# Editing a minibinder against a Stenotrophomonas BLUF domain-containing protein

Target sequence: MPLHALVYCSQALPGLTLYQIDELAKDAAAHNLIAGVTGVLLTDGKKFLQYIEGPEEGVALAYSRITNATSHMSIVELGRSRGGPRRFPYWSMRWLPVEPEDLRIAEVSDWRGLPFREEVDMNQVPTGVERMTYLVDPYVGLGPIMGPGGSALF

Starting minibinder: QRRVSLLEIAQRFSLPEIRELKRLLTEGDIGSVQEFLRRRGRGPFELDAADARVFRASLSFVIRQEAQ

Structure prediction before any mutation:
């Protein structure tokens, strides 16, 4: 079954703490699990860039919760796809700290259609999806209970 | 084999320590980081390049949060 996907950016509510961001991600994860939605939330503490994917209805429910949330403002949808692969099957939601410059570069990148390109030559500018994948890649090997924003069961 | 979460970094290290760890990861090598932690009784950690990038991003995030 082809999956829906979308990516948006937003401005975090001023004064959101590390603890509050972690709780938002946990709450999103619980709802997303039921809806068959996976994704990642990238943040530098001031801005959010979030990618979600799953069944059409699941993604619609998740995005409705996102647009109604008071934890952020100035939501801008950057891209959407109606028939793509599951890119991040690892988490129903996981937040990852990123540097402000990396987030800014990803934010202004080309997200149209959320393309998957198996081969990217030196003459092509990386897409937003490719930049996001690079930022997420180091966390894939850490597992759901390891790394930033995960459970501290050590 | 212990791994350190972002919340643990914020709780267990002082801001000066976090800034120095970030500097060492950016300008130095992994040995400098391990020695810094060892001298403070907080090591050793097994870090590779992928762990170093995650750890540096985590330290940077905490620094920015504490500045607010």
């Amino acid at each position: 079954m082809p999956l829906h996907a979308l990516v948006y950016c937003s401005q975090a509510l001023p004064g959101l703490t590390l603890y509050q961001i972690d709780e938002l991600a946990k709450d999103a994860a619980a709802h997303n699990l039921i809806a068959g939605v996976t994704g990642v939330l990238l943040t530098d503490g001031k801005k959010f860039l979030q990618y979600i994917e799953g069944p059409e209805e699941g993604v619609a429910l998740a995005y409705s919760r996102i647009t109604n949330a008071t934890s952020h403002m100035s939501i801008v949808e950057l891209g959407r796809s109606r028939g793509g692969p599951r890119r991040f099957p690892y988490w129903s939601m996981r937040w990852l700290p990123v540097e402000p410059e990396d987030l800014r570069i990803a934010e202004v990148s080309d997200w149209r259609g959320l393309p998957f390109r198996e081969e990217v030559d030196m003459n092509q500018v990386p897409t937003g999806v490719e930049r996001m994948t690079y930022l997420v890649d180091p966390y894939v090997g850490l597992g759901p209970i390891m790394g930033p924003g995960g459970s501290a069961l050590f | 084999q212990r791994r350190v979460s972002l919340l643990e970094i914020a709780q267990r290290f002082s801001l000066p320590e976090i800034r120095e760890l970030k500097r060492l990861l950016t300008e130095g090598d992994i040995g400098s980081v391990q020695e810094f932690l060892r001298r403070r009784g907080r090591g050793p950690f097994e870090l590779d390049a992928a762990d170093a990038r995650v750890f540096r991003a985590s330290l940077s995030f905490v620094i920015r949060q504490e500045a607010q």

Every structure here, and every gain or loss in binding, is computed rather than measured.

## Trial 1: R3V and A57E

Problem: What do R3V and A57E do to affinity for the target?

Solution: Predicted affinity stays about the same, so the starting design remains the template, our running best. The binder's loop residue R3 rests against target F154, whereas valine only grazes target M146. On binder helix 4, E57 brings a negative charge near the target's acidic D102. The binder shifts position, which may help it tolerate that pairing.

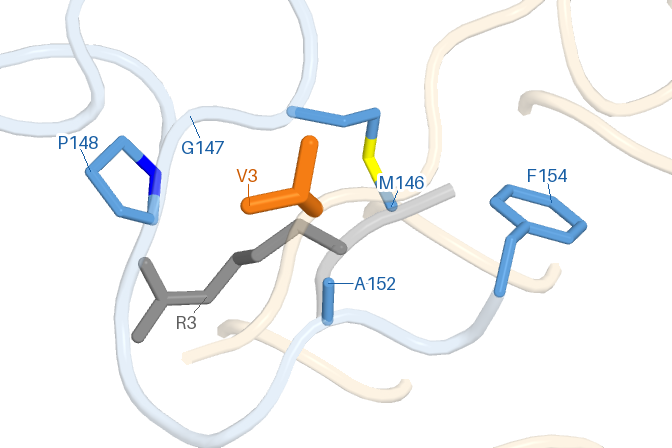
R3V near target M146 and F154, with the old side chain gray, the new one orange and target residues blue. These views use one predicted model apiece and draw its polar contacts as dashes; some don't hold up in repeat predictions, and the text doesn't count them.

## Trial 2: F61Y and R64K

Problem: Is binding stronger or weaker with F61Y and R64K?

Solution: Weaker, by prediction. In the template, helix 4 sets F61 among target L18, T43, D44, G45, W95 and P97. Binder R64 hydrogen-bonds to the target backbone at D44 and V98 and forms a salt bridge with E99. The variant cannot be placed reliably, but tyrosine's hydroxyl may suit that largely nonpolar patch poorly, and lysine may not reproduce arginine's network.

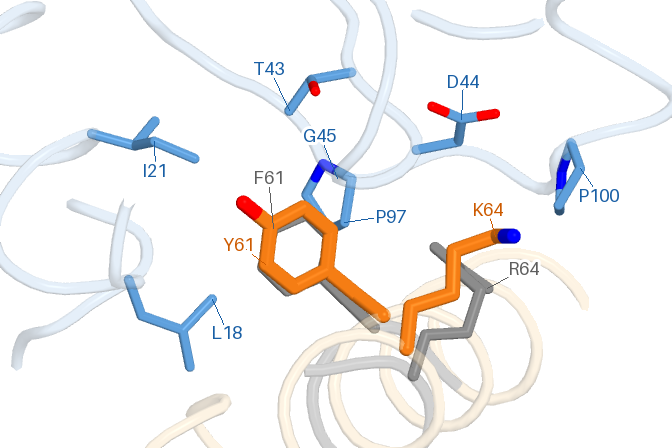
F61Y and R64K with target L18, D44, P97 and P100.

## Trial 3: S5T and F61D

Problem: Do S5T and F61D damage binding?

Solution: They do; predicted binding suffers, and the variant's placement is uncertain. Binder S5, in a loop, only brushes target G147. F61D is the likelier culprit, since it replaces a ring lying against target L18, W95 and P97 with a charge that is costly to remove from water.

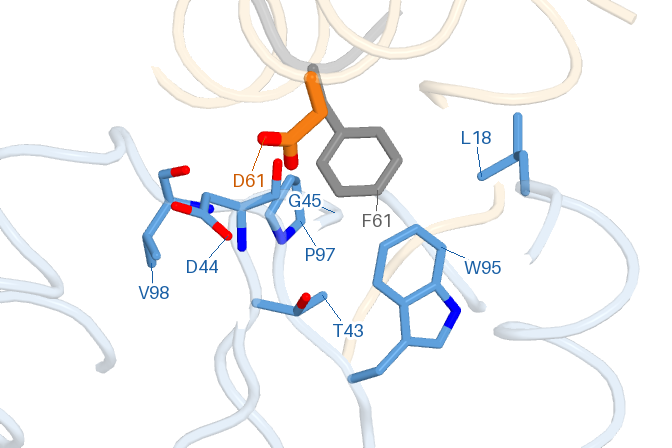
F61D laid onto the earlier design's pose, with target L18, D44, W95 and P97.

## Trial 4: A57Q and R64F

Problem: Do A57Q and R64F bring stronger binding than the template's?

Solution: No, modelled binding weakens, and no dependable bound arrangement emerges. Phenylalanine cannot supply binder R64's hydrogen bonds or its salt bridge to target E99. Glutamine may also crowd the spot where the binder's small A57 skims target P97, E99 and Y139.

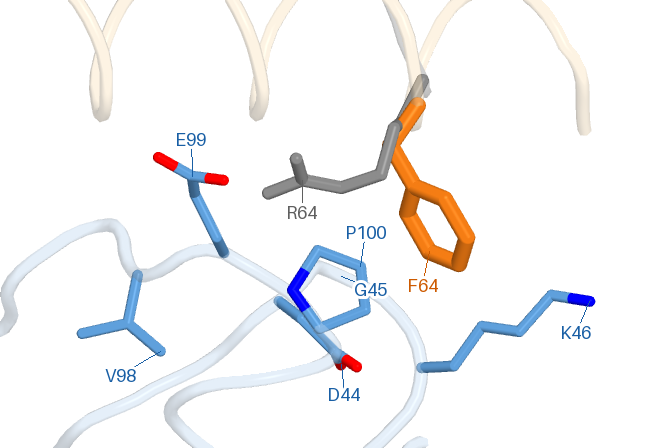
R64F with target D44, K46, V98 and E99.

## Trial 5: R53Y and R56P

Problem: How does affinity respond to R53Y and R56P?

Solution: It is predicted to fall. On binder helix 4, R53 hydrogen-bonds to target Y134, including its backbone, and leans on P138, while binder R56 just reaches target E99. Tyrosine probably forfeits those bonds, and proline tends to disrupt helices. With no trustworthy model of this complex, either could be responsible.

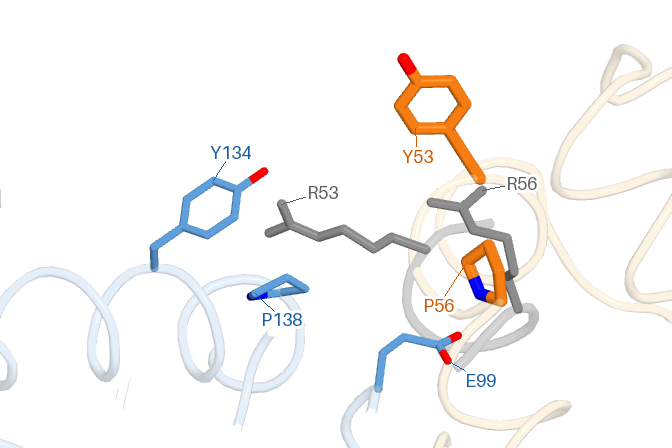
R53Y and R56P laid onto the earlier design's pose, with target E99, Y134 and P138.

## Trial 6: S5D and L6F

Problem: Which describes binding with S5D and L6F: stronger or weaker?

Solution: Far stronger in the prediction, and this variant becomes the template. Curiously, neither new residue keeps a steady hold on the target. Before, binder S5 grazed target G147, and L6 on binder helix 1 lay against target L18, W95 and P148.

The binder instead settles differently: its L7 meets target W95, its Q11 meets target L18, and its R56 forms a salt bridge with target E99. The gain plausibly comes from this repositioning, though neither edit can be credited alone.

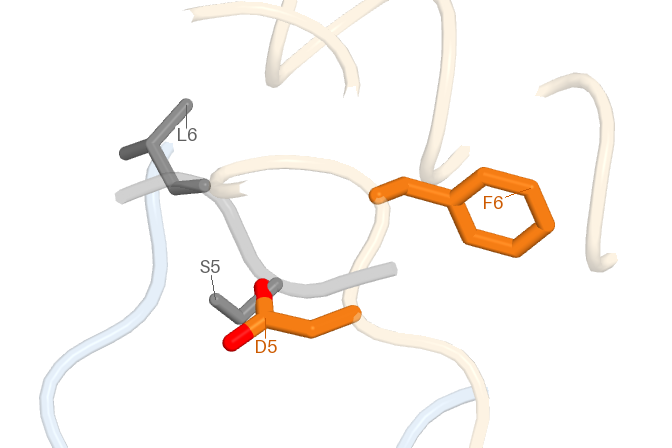
L6F and S5D, with the old binder laid onto the new pose and no target residue close enough to draw.

## Trial 7: A50L and V54K

Problem: Do A50L and V54K harm binding?

Solution: They do; computed binding drops sharply. Both helix 4 positions still touch target P138, and binder K54 keeps target Y139 while adding a hydrogen bond to the P138 backbone. But the binder shifts. Its R64 loses bonds to target V98 and E99, pairing with D44 and approaching the positive K46, and its F61 leaves target T43. Larger side chains here may displace the helix at the expense of distant contacts.

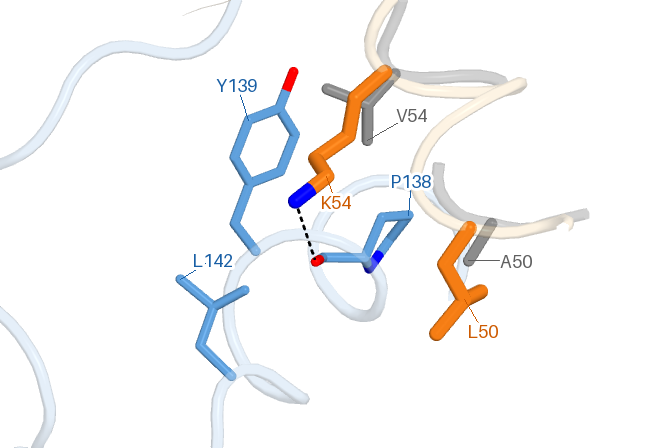
V54K and A50L with target P138, Y139 and L142.

## Trial 8: R64Y and Q65I

Problem: Do R64Y and Q65I strengthen binding over the template?

Solution: Yes, stronger binding is predicted, and both edits join the template. Binder Y64 gives up arginine's hydrogen bonds and salt bridge to lie against target G45 and K46. Binder I65 trades glutamine's hydrogen bonds to the backbone of target L16 and L18 for light contact. Elsewhere, binder F61 gains target I21 and loses T43, and binder L7 leaves target L18. Nonpolar packing may repay the lost polar bonds, though the contacts alone do not establish that.

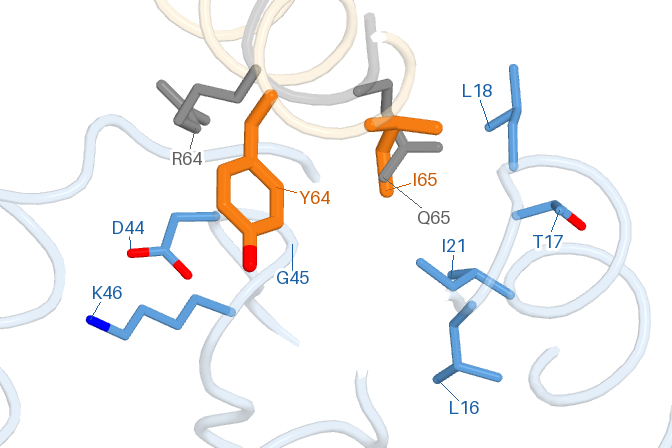
R64Y and Q65I with target L16, L18, G45 and K46.

## Trial 9: R2P and F61L

Problem: What happens to affinity with R2P and F61L?

Solution: Predicted affinity rises, and the template takes both edits. In the binder's opening loop, R2 only skimmed target L142, whereas P2 sits against target I145. Binder L61 keeps target L18, D44, W95 and P97 but lets go of I21 and G45. Binder L7 also gains target P148, and binder I65 settles onto target L18. Whichever edit drives the gain, position 61 apparently does not need an aromatic ring.

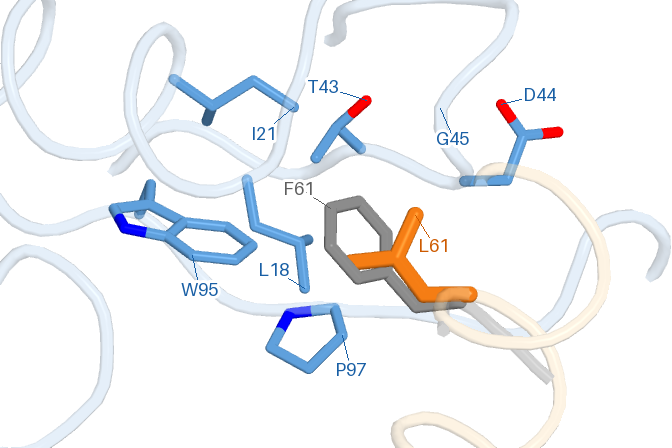
F61L with target L18, I21, D44, W95 and P97.

## Trial 10: Q1R and A49E

Problem: Do Q1R and A49E make binding stronger or weaker?

Solution: Neither; it is computed to be about equal, and the template stays. The binder's first residue has no lasting target contact in either form. On helix 4, E49 just reaches target Y134, which alanine did not. Both positions seem peripheral, although binder L7 loses target P148.

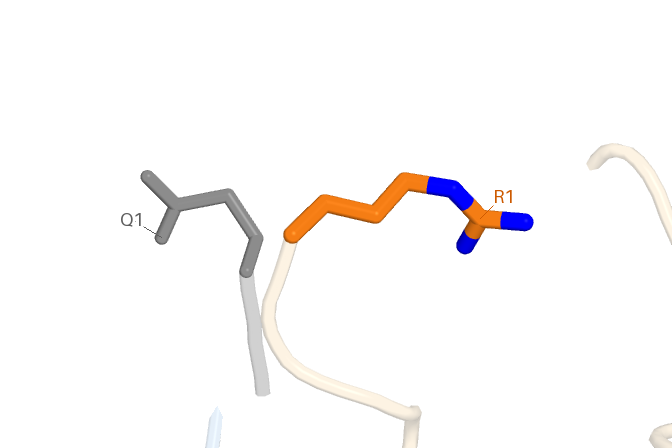
Q1R, with no target residue near enough to draw.

## Trial 11: R56H and A57H

Problem: Is binding impaired by R56H and A57H?

Solution: Yes, severely in the prediction, and the binder has no convincing placement. In the template, R56 pairs with target E99, and A57 fits against target P97 and V98. Histidine is shorter than arginine and mostly uncharged, yet much bulkier than alanine, so the pair may both remove a salt bridge and crowd a close fit.

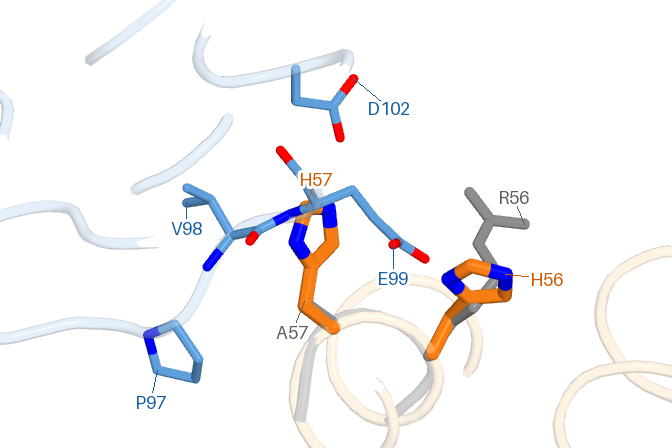
A57H and R56H laid onto the earlier design's pose, with target P97, V98, E99 and D102.

## Trial 12: L7F and R53I

Problem: Do L7F and R53I give tighter binding than the template's?

Solution: No, modelled binding is far weaker. On binder helix 1, F7 keeps target W95 and trades P148 for L18, P97, I145 and M146. Binder I53 retains target P138 but loses arginine's hydrogen bonds to Y134, and binder V54 slips off P138. The ring's wider reach does not rescue the pair, perhaps because the Y134 anchor matters more.

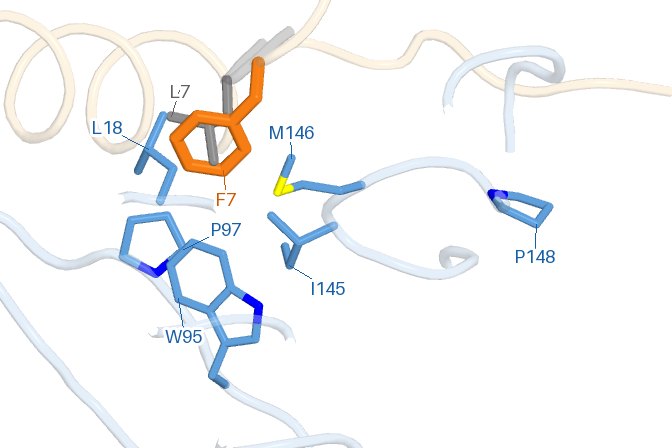
L7F with target L18, W95, P97, I145 and M146.

## Trial 13: R53L and R56N

Problem: What effect do R53L and R56N have on affinity?

Solution: They lower predicted affinity greatly. Binder L53 loses target Y134 and only brushes D102 and P138, while binder N56 replaces the salt bridge to target E99 with a hydrogen bond. Binder K22 picks up a salt bridge to E99, binder L7 moves from target P148 to L18, and binder V54 again leaves P138. Suspicion falls once more on losing R53, though that edit is not tested alone.

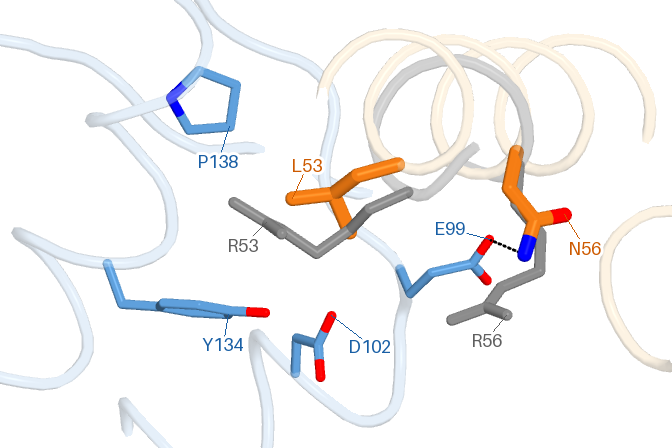
R53L and R56N with target E99, D102, Y134 and P138.

## Trial 14: K22I and Y64L

Problem: Stronger or weaker: how does binding change with K22I and Y64L?

Solution: Much weaker, as computed. On binder helix 2, I22 drops lysine's faint contact with target E99. Binder L64 touches target G45 and K46, as tyrosine did. The losses appear elsewhere: binder R53 and S60 lose hydrogen bonds to the target's Y134 backbone and E99, respectively, and binder L61 leaves target D44. Either edit may subtly unseat helix 4.

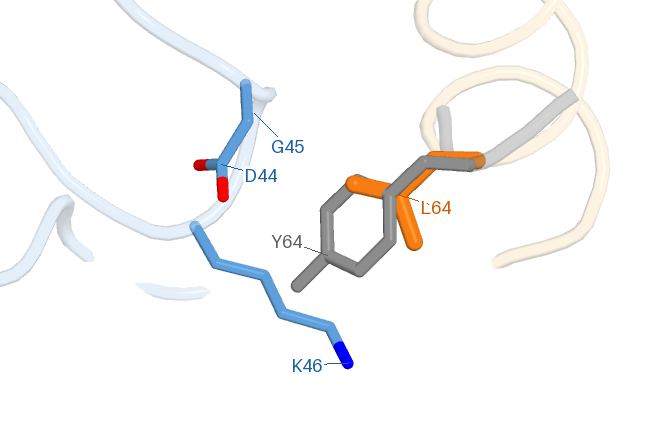
Y64L with target D44, G45 and K46.

## Trial 15: R3P and K22H

Problem: Do R3P and K22H hurt binding?

Solution: They don't; predicted binding holds steady, and the template is unchanged. Its R3 hydrogen-bonds to the backbone of target P138 and rests on P138 and L142, whereas proline merely grazes target S151 and A152. Binder L7 also loses target P148. A new hydrogen bond from binder H22 to target E99 may compensate.

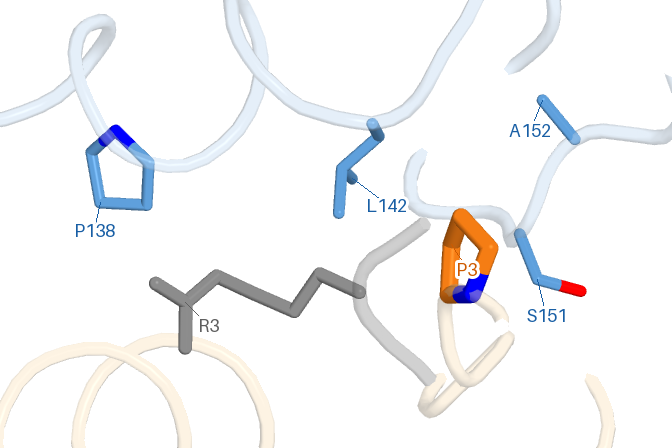
R3P with target P138, L142, S151 and A152.

## Trial 16: R3A and D5T

Problem: Do R3A and D5T improve on the template's binding?

Solution: No, binding is expected to weaken. Binder A3 gives up target P138 and L142 for a glancing contact with I145. Binder T5 sits more firmly on target G147 and P148 than aspartate did. Since R3 was replaceable in the previous trial, losing it may matter only without compensation, or D5 may help shape the loop.

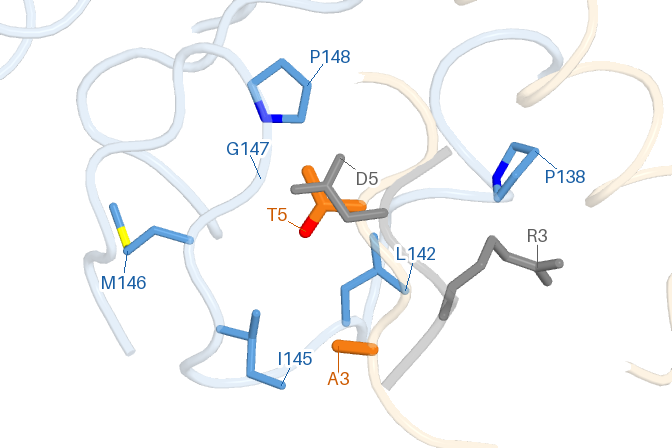
R3A and D5T with target P138, L142, I145, G147 and P148.

## Trial 17: R3E and Q11H

Problem: What do R3E and Q11H do to affinity?

Solution: They lower it in the prediction. Binder E3 keeps target L142, but its carboxylate cannot donate arginine's hydrogen bond to the target P138 backbone. On binder helix 1, H11 touches target L18 just as glutamine did, so there may be nothing to offset the lost bond.

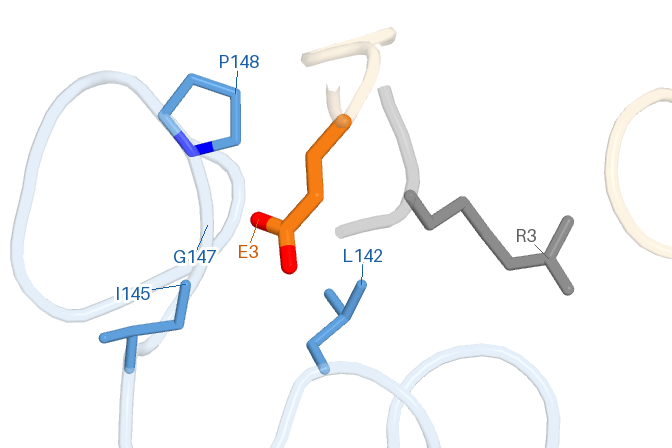
R3E, with the old binder laid onto the new pose, near target L142, I145, G147 and P148.

## What this target wants

The best design comes from trial 9. It carries R2P, S5D, L6F, F61L, R64Y and Q65I, and is predicted to bind far better than the start, with a confidently modelled interface.

Final minibinder: QPRVDFLEIAQRFSLPEIRELKRLLTEGDIGSVQEFLRRRGRGPFELDAADARVFRASLSLVIYIEAQ

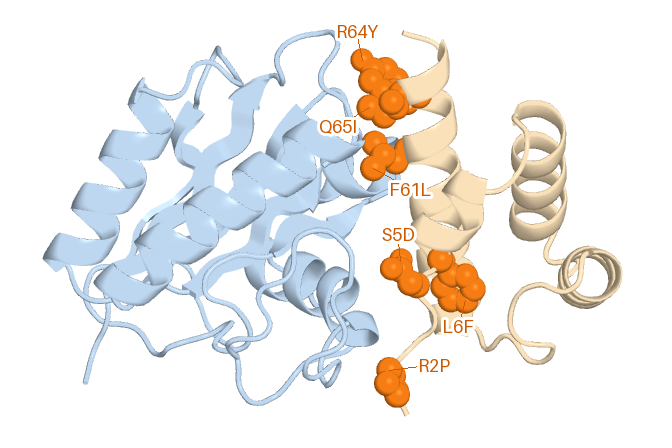
The final complex, with the target pale blue, the binder pale orange and side chains that differ from the start as orange spheres.

The predictions favor an interface carried by binder helix 4, though paired edits make each position's preference an inference. For polar contacts, they favor arginine at binder 53 to hydrogen-bond with target Y134, plus arginine at 56 and serine at 60 to engage target E99. Compact side chains suit the close approaches: binder A50 and V54 by target P138, and binder A57 by target P97 and V98. Further along, they favor a hydrophobic residue such as leucine at binder 61 against target L18, W95 and P97, tyrosine at 64 over target G45 and K46, and isoleucine at 65 beside target L18.

Near the binder's N terminus, they favor D5 and F6 together, with L7 on target W95, Q11 on target L18 and P2 on target I145. Binder R3 looks useful but sometimes replaceable.

The predictions argue against bulky pairs at binder 50 and 54, replacing R53 or R56, and aspartate or tyrosine at 61. They also favor checking the whole interface after every edit, since the largest gain and several large losses come with changes away from the edited residues.